User: The target is a nitrogen regulatory protein of the P-II family, from Bacteroidales.

Target sequence: MKLLIVTCLDADRHTVSKLLQSVGINIFSVNETTGYKRNNGQPNLLDNWFGNHNAEFASALFFCFTDDLNAKNAVEALDRRNADQPGRMPLHAFVMPVENKTEVSR

Starting nanobody, numbered sequentially: EVQLVESGGGLVQAGGSLGLSCSASGLDFSDDILGWYRQAPGKQREFVARIVFDYFALYADTVKGRFTISRDNAKNTVYLQMNSLKPEDTAVYYCSSLDDYGVQYWGQGTLVTVSS

Backbone model:
Amino acid sequence: MKLLIVTCLDADRHTVSKLLQSVGINIFSVNETTGYKRNNGQPNLLDNWFGNHNAEFASALFFCFTDDLNAKNAVEALDRRNADQPGRMPLHAFVMPVENKTEVSR
Amino acid sequence: EVQLVESGGGLVQAGGSLGLSCSASGLDFSDDILGWYRQAPGKQREFVARIVFDYFALYADTVKGRFTISRDNAKNTVYLQMNSLKPEDTAVYYCSSLDDYGVQYWGQGTLVTVSS
Repeated sequence: MKLLIVTCLDADRHTVSKLLQSVGINIFSVNETTGYKRNNGQPNLLDNWFGNHNAEFASALFFCFTDDLNAKNAVEALDRRNADQPGRMPLHAFVMPVENKTEVSR
Repeated sequence: EVQLVESGGGLVQAGGSLGLSCSASGLDFSDDILGWYRQAPGKQREFVARIVFDYFALYADTVKGRFTISRDNAKNTVYLQMNSLKPEDTAVYYCSSLDDYGVQYWGQGTLVTVSS
């Protein structure tokens, strides 16, 4: 069993949802998030006002628990989208093994 | 009424090629997840290929490298190009569409027979 996490812009929710469904992932959670990018570059005279500029963006976090094959296919699907649309903020995906879980029988 | 119509099925010799198409009426494929499934006599329907958007296709291991799925949204049509056909590919082939509401539509099927 794998944990798959996907982060994306809020505008990309529909695309990510479809890509997950296309590989057989039909159960997932989506959380609204705020993405942050902090610029820790040194200030200079020309960029003093903007030299340490932070950015916020509306984003989404998807997570699901799935098997190895679905997780692998999901990463491939997301990579294909990033290759198709290289000027758009990339989808980021992470796959982690699940060591333990609760047992639910009912 | 929504209808999916497959065409292109027939009899072909092993090692041959065949192209299937599936056209929709009563719905627009543009954002749907499109696929091909097949059912051999006495067996369960099995996944063959799926395409989403114009950049991601997924194949069953048994057809990978031999079959190609494609779509033409302007014609509201999905295609399955089948090369290097084997007798094991003999089945009724169904196209499918999964819409944004989770509703899955099926065609009536087209028979592909591969003789040795």

Model: All structures and outcomes here are computed, and no experiment supports them.

User: What happens when the nanobody takes Leu58 to Arg and Asp100 to Gly?

Model: The pair is expected to hurt badly. In the starting design, CDR2's Leu58 rests against target Asn73, and CDR3's Asp100 forms a salt bridge with target Lys18. Glycine cannot supply that charge, and arginine is longer and more polar than leucine. The variant has no reliable placement, so either swap could be responsible.

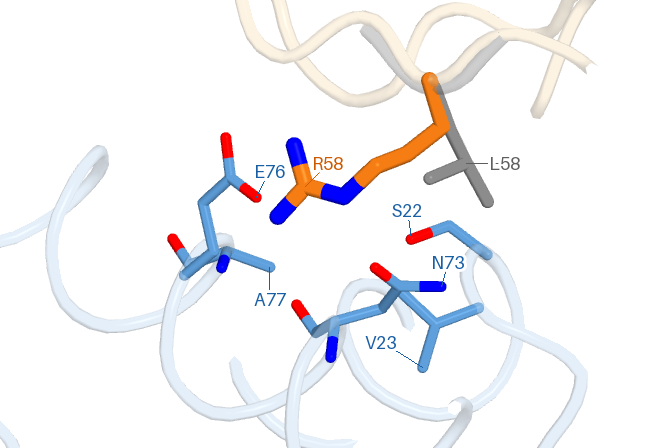
Leu58 to Arg overlaid on the earlier pose near target Asn73, with the old side chain gray, the new one orange and target residues blue. These views use one predicted model apiece and draw its polar contacts as dashes; the discussion ignores those that don't recur across predictions.

User: How about Arg50 to Leu with Phe56 to Val?

Model: This variant is far inferior by the score, and its pose is uncertain. In CDR2, Arg50 hydrogen bonds to the backbone of target Ser22, while Phe56 lies against target Val23, Glu76 and Ala77. Leucine's side chain cannot make that bond, and valine offers much less surface than a ring.

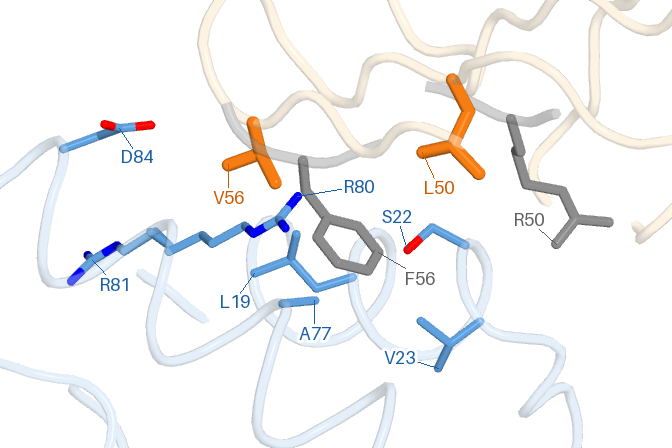
Phe56 to Val and Arg50 to Leu, with target Ser22, Val23 and Ala77.

User: And Leu34 to Met with Val52 to Ala?

Model: These swaps are expected to enhance affinity, and the variant becomes the running best. Position 34 in CDR1 has no lasting target contact either way. CDR2's Val52 presses on target Lys18 and Ser22, whereas alanine only grazes target Leu19 and Ser22. Meanwhile, the nanobody's Asp31 gains packing and a hydrogen bond with target His14, and its Tyr55 reaches target Leu19. A smaller residue may let the neighbors settle closer, though Met34 could contribute indirectly.

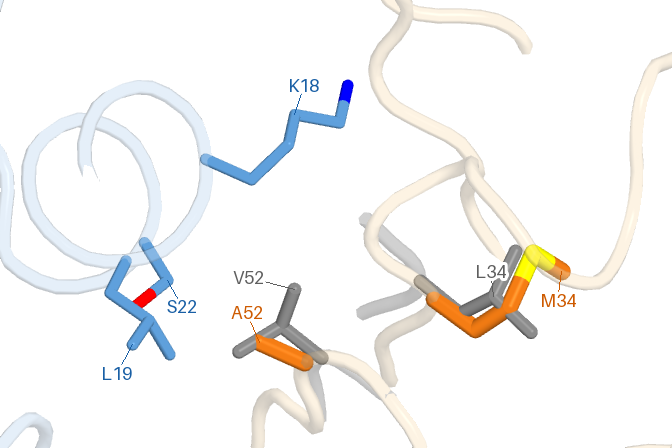
Val52 to Ala and Leu34 to Met, with target Lys18, Leu19 and Ser22.

User: Keeping those, what about Asp31 to Tyr and Arg50 to Phe?

Model: A large drop in affinity is expected, with no dependable pose. CDR1's Asp31 bonds to target His14 and pairs with target Lys18 in the running best. The aromatic replacements remove its charge and Arg50's means of bonding to target Ser22, perhaps crowding both sites too.

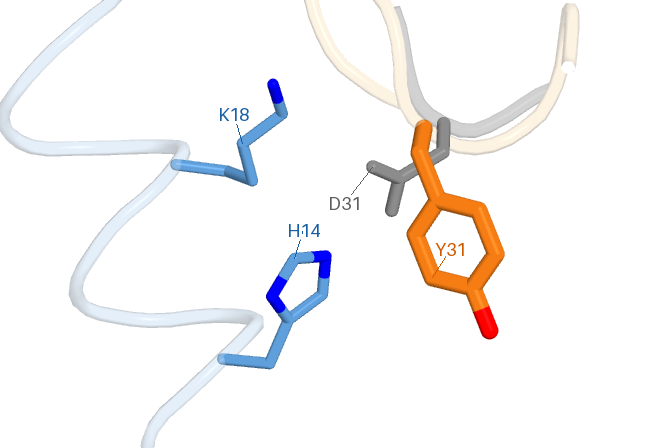
Asp31 to Tyr overlaid on the earlier pose, near target His14 and Lys18.

User: What do Ile33 to Val and Phe56 to Tyr do?

Model: They are expected to hurt severely, and the model cannot place the variant with confidence. CDR1's Ile33 sits against target Lys18, Gln21 and Ser22, where valine would fill less space. Tyrosine adds a hydroxyl that may fit poorly near target Val23 and Ala77.

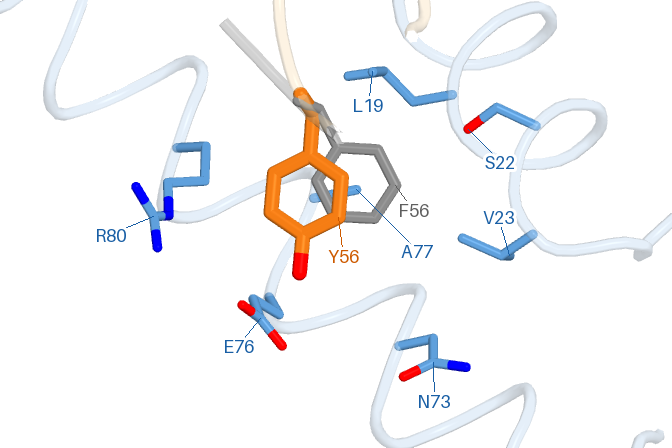
Phe56 to Tyr overlaid on the earlier pose, near target Val23, Glu76 and Ala77.

User: What about Asp32 to Glu with Phe56 to Gln?

Model: By the score, this is far inferior to the running best, and no clear pose emerges. CDR1's Asp32 only brushes target Lys18, and glutamate keeps its charge. Trading Phe56's hydrophobic ring for a flexible amide seems the likelier cause.

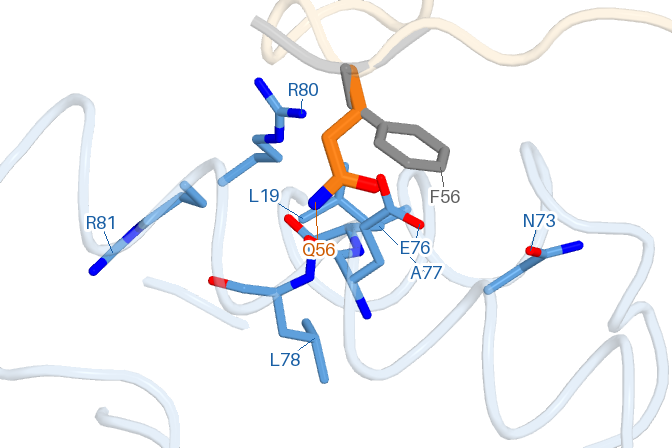
Phe56 to Gln overlaid on the earlier pose, near target Glu76, Ala77 and Arg80.

User: And Phe56 to Glu with Asp99 to Val?

Model: Together they are expected to reduce affinity sharply, leaving the placement unresolved. Glutamate would bring a negative charge beside target Glu76. CDR3's Asp99 bonds to target Gln21 through its backbone, which valine retains, although a branched side chain could reshape the loop.

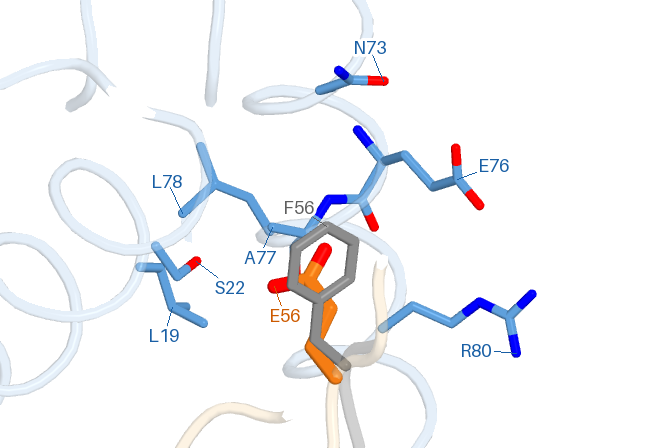
Phe56 to Glu overlaid on the earlier pose, near target Glu76, Ala77 and Arg80.

User: How do Asp31 to His and Ile33 to Phe fare?

Model: The score rates this variant far inferior, and its pose is unreliable. Histidine lacks the negative charge that pairs Asp31 with target Lys18. Phenylalanine may be too bulky for Ile33's place against the target helix at Gln21 and Ser22.

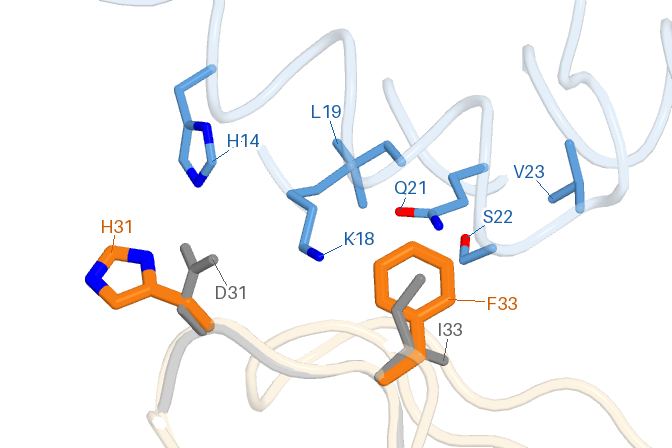
Ile33 to Phe and Asp31 to His overlaid on the earlier pose, near target His14, Lys18 and Ser22.

User: What about Leu98 to Trp and Gly102 to Leu, both in CDR3?

Model: These are expected to hurt considerably. Leu98 leans on target Gln21, and Gly102 just skims it. Enlarging both may overcrowd that spot, but there is no trustworthy pose to confirm it.

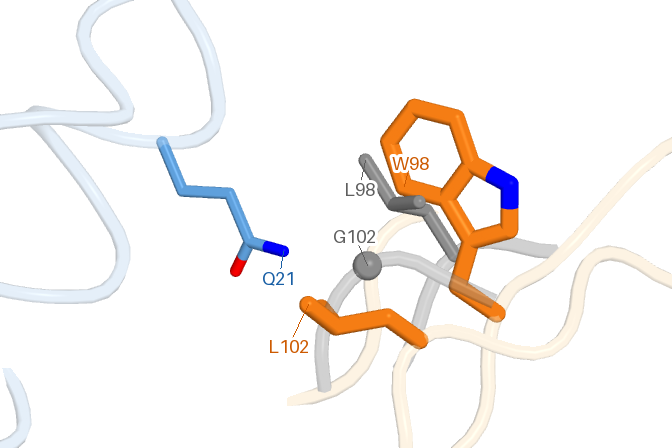
Leu98 to Trp and Gly102 to Leu overlaid on the earlier pose, around target Gln21.

User: And Leu98 to Gly with Asp100 to Glu?

Model: Expected affinity falls steeply, and the placement is uncertain. Glycine removes the side chain that covers target Gln21 and may loosen CDR3. Glutamate preserves Asp100's charge, though its extra length could misalign the salt bridge with target Lys18.

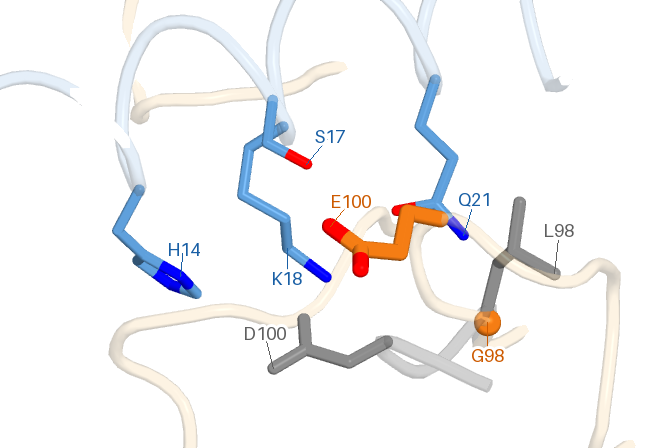
Asp100 to Glu and Leu98 to Gly overlaid on the earlier pose, near target Lys18 and Gln21.

User: What comes of Asp31 to Asn and Gly102 to Asn?

Model: This variant is superior by the score and takes over as the running best. Asn31 keeps the hydrogen bond to target His14, while losing the packing there and the salt bridge to target Lys18. Asn102 makes a hydrogen bond to target Gln21, which glycine only skimmed, and the nanobody's Phe56 gains contact with target Ser22. Amides both donate and accept hydrogen bonds, so the new pairing plausibly helps, but the two swaps cannot be credited separately.

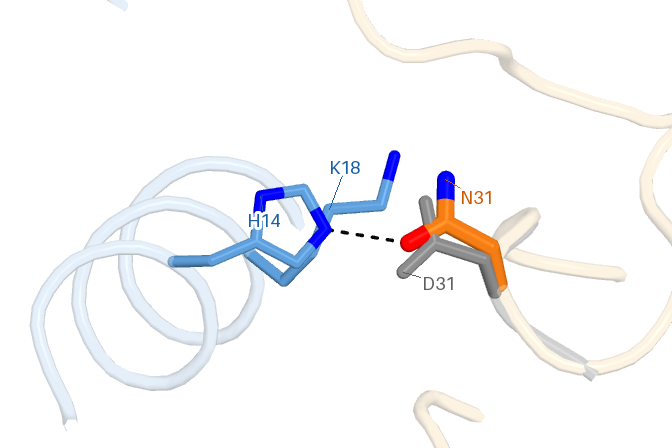
Asp31 to Asn, with target His14 and Lys18.

User: Building on that, what about Leu58 to Val and Asn102 to Ser?

Model: The combination is expected to hurt greatly, and its pose is doubtful. Both side chains get shorter, so valine may fall short of target Asn73, and serine may miss the hydrogen bond to target Gln21.

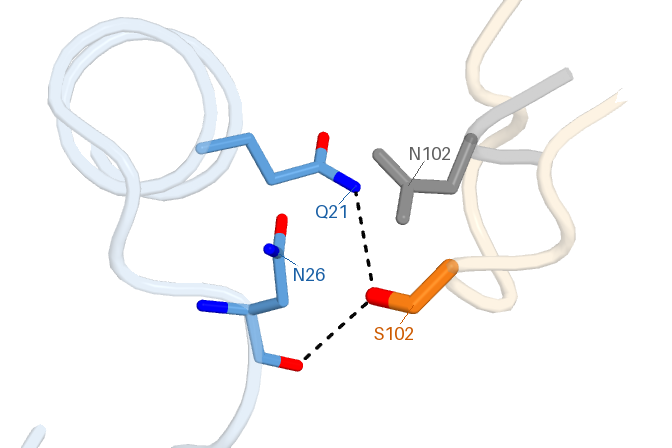
Asn102 to Ser, with target Gln21 and Asn26.

User: And Phe56 to Tyr with Leu58 to Val?

Model: It is far inferior by the score, with no convincing placement. These residues cover adjoining target surface, Phe56 at Ser22, Val23, Glu76 and Ala77, and Leu58 at Asn73. Each swap has appeared in another weak variant, but never alone, so neither is singled out.

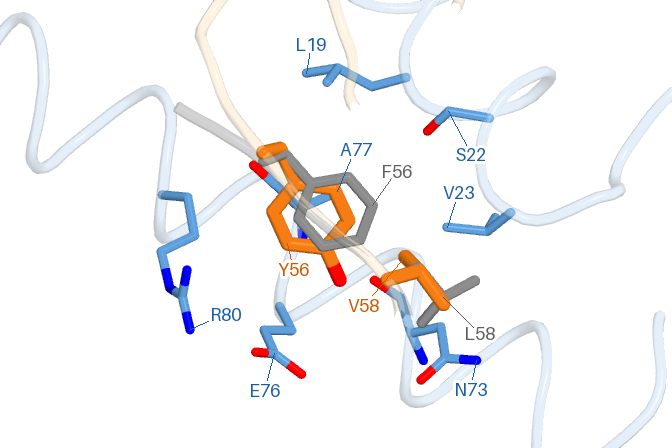
Phe56 to Tyr and Leu58 to Val overlaid on the earlier pose, near target Val23, Asn73 and Ala77.

User: What do Phe53 to Pro and Asp99 to Trp do?

Model: They are expected to reduce affinity substantially, and the pose is unresolved. CDR2's Phe53 spreads over target Thr15, Lys18 and Leu19. Proline covers less and constrains the backbone, while bulky tryptophan might disturb Asp99's backbone bond to target Gln21.

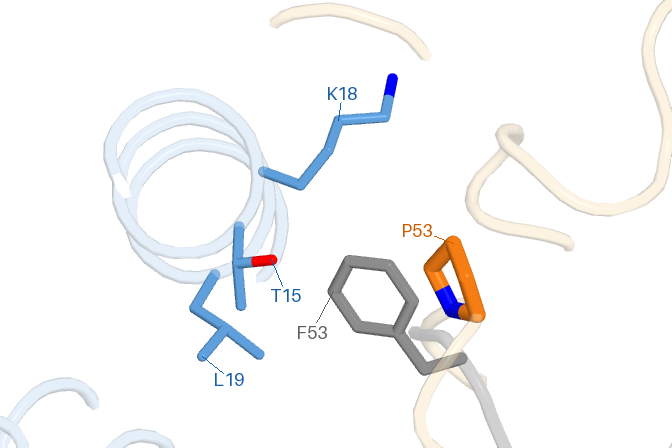
Phe53 to Pro overlaid on the earlier pose, near target Thr15, Lys18 and Leu19.

User: How about Phe53 to Leu with Tyr55 to Leu?

Model: This pair is expected to hurt a great deal. Leu53 keeps target Thr15 and Lys18 but loses Leu19. CDR2's Tyr55 lies against target Leu19, Arg80, Arg81 and Asp84, whereas leucine merely grazes target Thr15 and Gln85. The nanobody's Phe56 also trades target Ser22 and Val23 for Leu19.

Its Asn31 gains a backbone bond to target Lys18, and its Asp54 is no longer near the like charge of target Asp84, but these apparently do not compensate. Hydrophobic character seems insufficient here without the breadth of the rings.

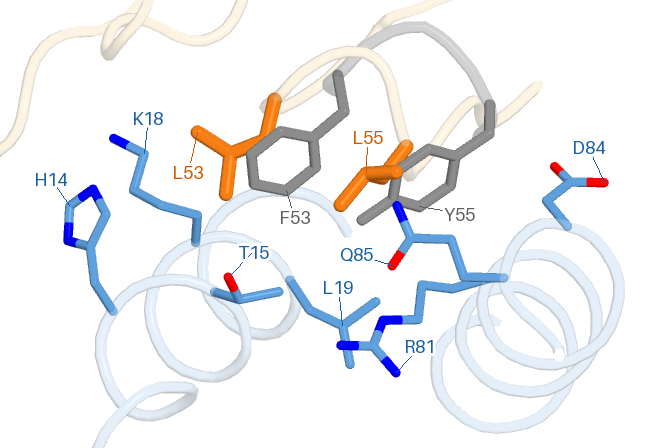
Tyr55 to Leu and Phe53 to Leu, with target Thr15, Leu19, Arg81 and Asp84.

User: And Asp54 to Glu with Asp100 to Gln?

Model: The score puts this far below the running best, with no dependable pose. Glutamate keeps CDR2's negative charge, which may still repel target Asp84, while neutral glutamine cannot form Asp100's salt bridge with target Lys18.

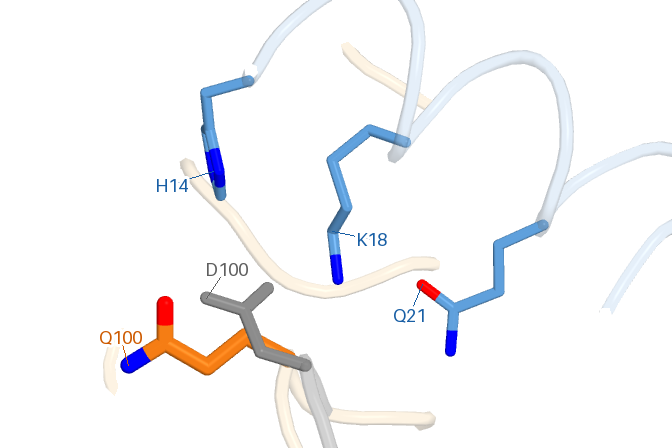
Asp100 to Gln overlaid on the earlier pose, near target His14, Lys18 and Gln21.

User: What about Asn31 to Asp with Phe56 to Leu?

Model: Affinity is expected to fall markedly. Asp31 regains its packing on target His14 and its salt bridge to target Lys18, with a backbone bond there too. Leu56 keeps target Ala77 but exchanges Ser22, Val23 and Glu76 for Leu19 and Arg80. Nearby, the nanobody's Leu58 moves from target Asn73 to Val23, and its Ala57 backbone bonds to target Arg80. Since an earlier running best carried Asp31, losing the ring is the likelier cause.

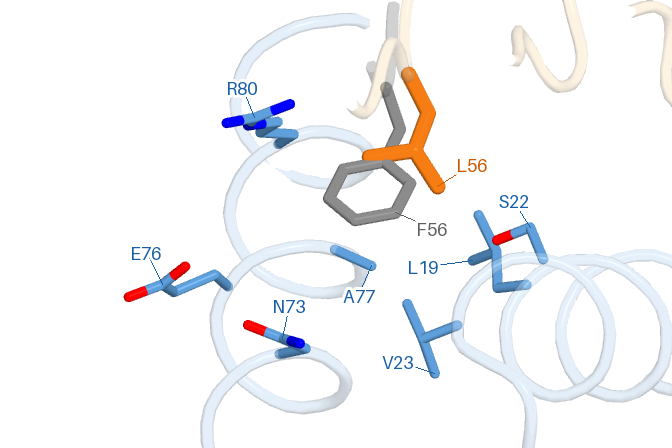
Phe56 to Leu, with target Leu19, Val23, Ala77 and Arg80.

User: And Asn31 to Asp with Phe53 to Asp?

Model: This variant is far inferior by the score. Asp31 keeps the hydrogen bond to target His14 and adds a backbone bond to target Lys18. Asp53 gives up the ring's packing on target Thr15 and Lys18 and hardly reaches Leu19. The nanobody's Leu58 loses target Asn73, and its Asp54 leaves target Asp84. A short, charged side chain probably suits this partly hydrophobic patch poorly.

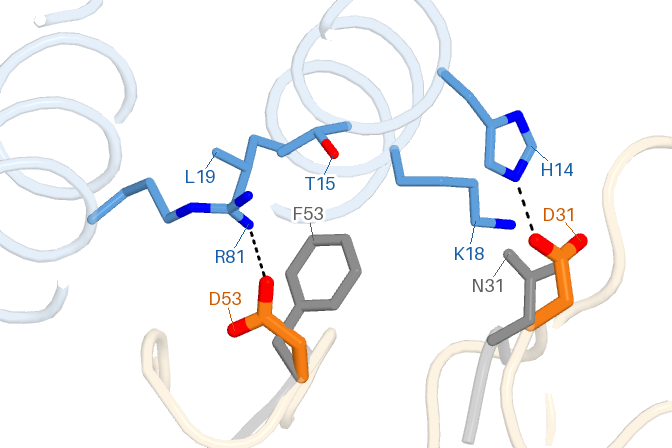
Asn31 to Asp and Phe53 to Asp, with target His14, Thr15, Lys18 and Leu19.

User: What happens with Asp32 to Tyr and Phe56 to His?

Model: They are expected to hurt heavily, and the placement is uncertain. Tyrosine adds bulk where Asp32 only brushes target Lys18. Histidine keeps a ring at position 56, but a smaller, more polar one may suit target Val23 and Ala77 less well.

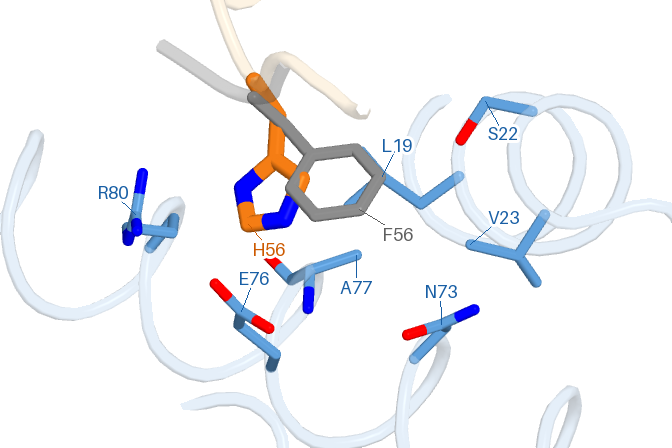
Phe56 to His overlaid on the earlier pose, near target Val23, Glu76 and Ala77.

User: Which design is best overall, and what does this target want?

Model: The best carries Asp31 to Asn, Leu34 to Met, Val52 to Ala and Gly102 to Asn. It is far superior to the start by the score, with a confidently predicted interface.

Final nanobody: EVQLVESGGGLVQAGGSLGLSCSASGLDFSNDIMGWYRQAPGKQREFVARIAFDYFALYADTVKGRFTISRDNAKNTVYLQMNSLKPEDTAVYYCSSLDDYNVQYWGQGTLVTVSS

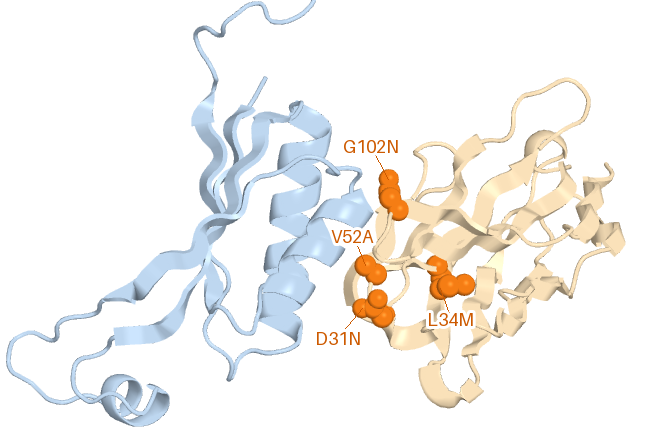
The final complex, with the target pale blue, the nanobody pale orange and the side chains that differ from the start as orange spheres.

The predictions favor three aromatic residues in CDR2, set against the target's helices: Phe53 on target Thr15, Lys18 and Leu19; Tyr55 on target Leu19, Arg80, Arg81 and Asp84; and Phe56 on target Ser22, Val23, Glu76 and Ala77. Beside them, they favor a small Ala52, accompanied by Met34, and medium hydrophobic side chains at Ile33, Leu58 and Leu98.

Among polar contacts, they favor Asn31 bonding to target His14, Arg50 to the backbone of target Ser22, Asp100 pairing with target Lys18, and both Asn102 and the Asp99 backbone bonding to target Gln21. Whether relieving the like charges of Asp54 and target Asp84 would help remains open.

Every variant changes two positions, so lessons about single residues are inferences. With that limit, the predictions argue against adding bulk around target Gln21, shortening the side chains that reach the target from positions 58 and 102, removing Asp100's charge, and above all replacing the CDR2 rings, even with leucine or, at position 56, another aromatic such as tyrosine or histidine.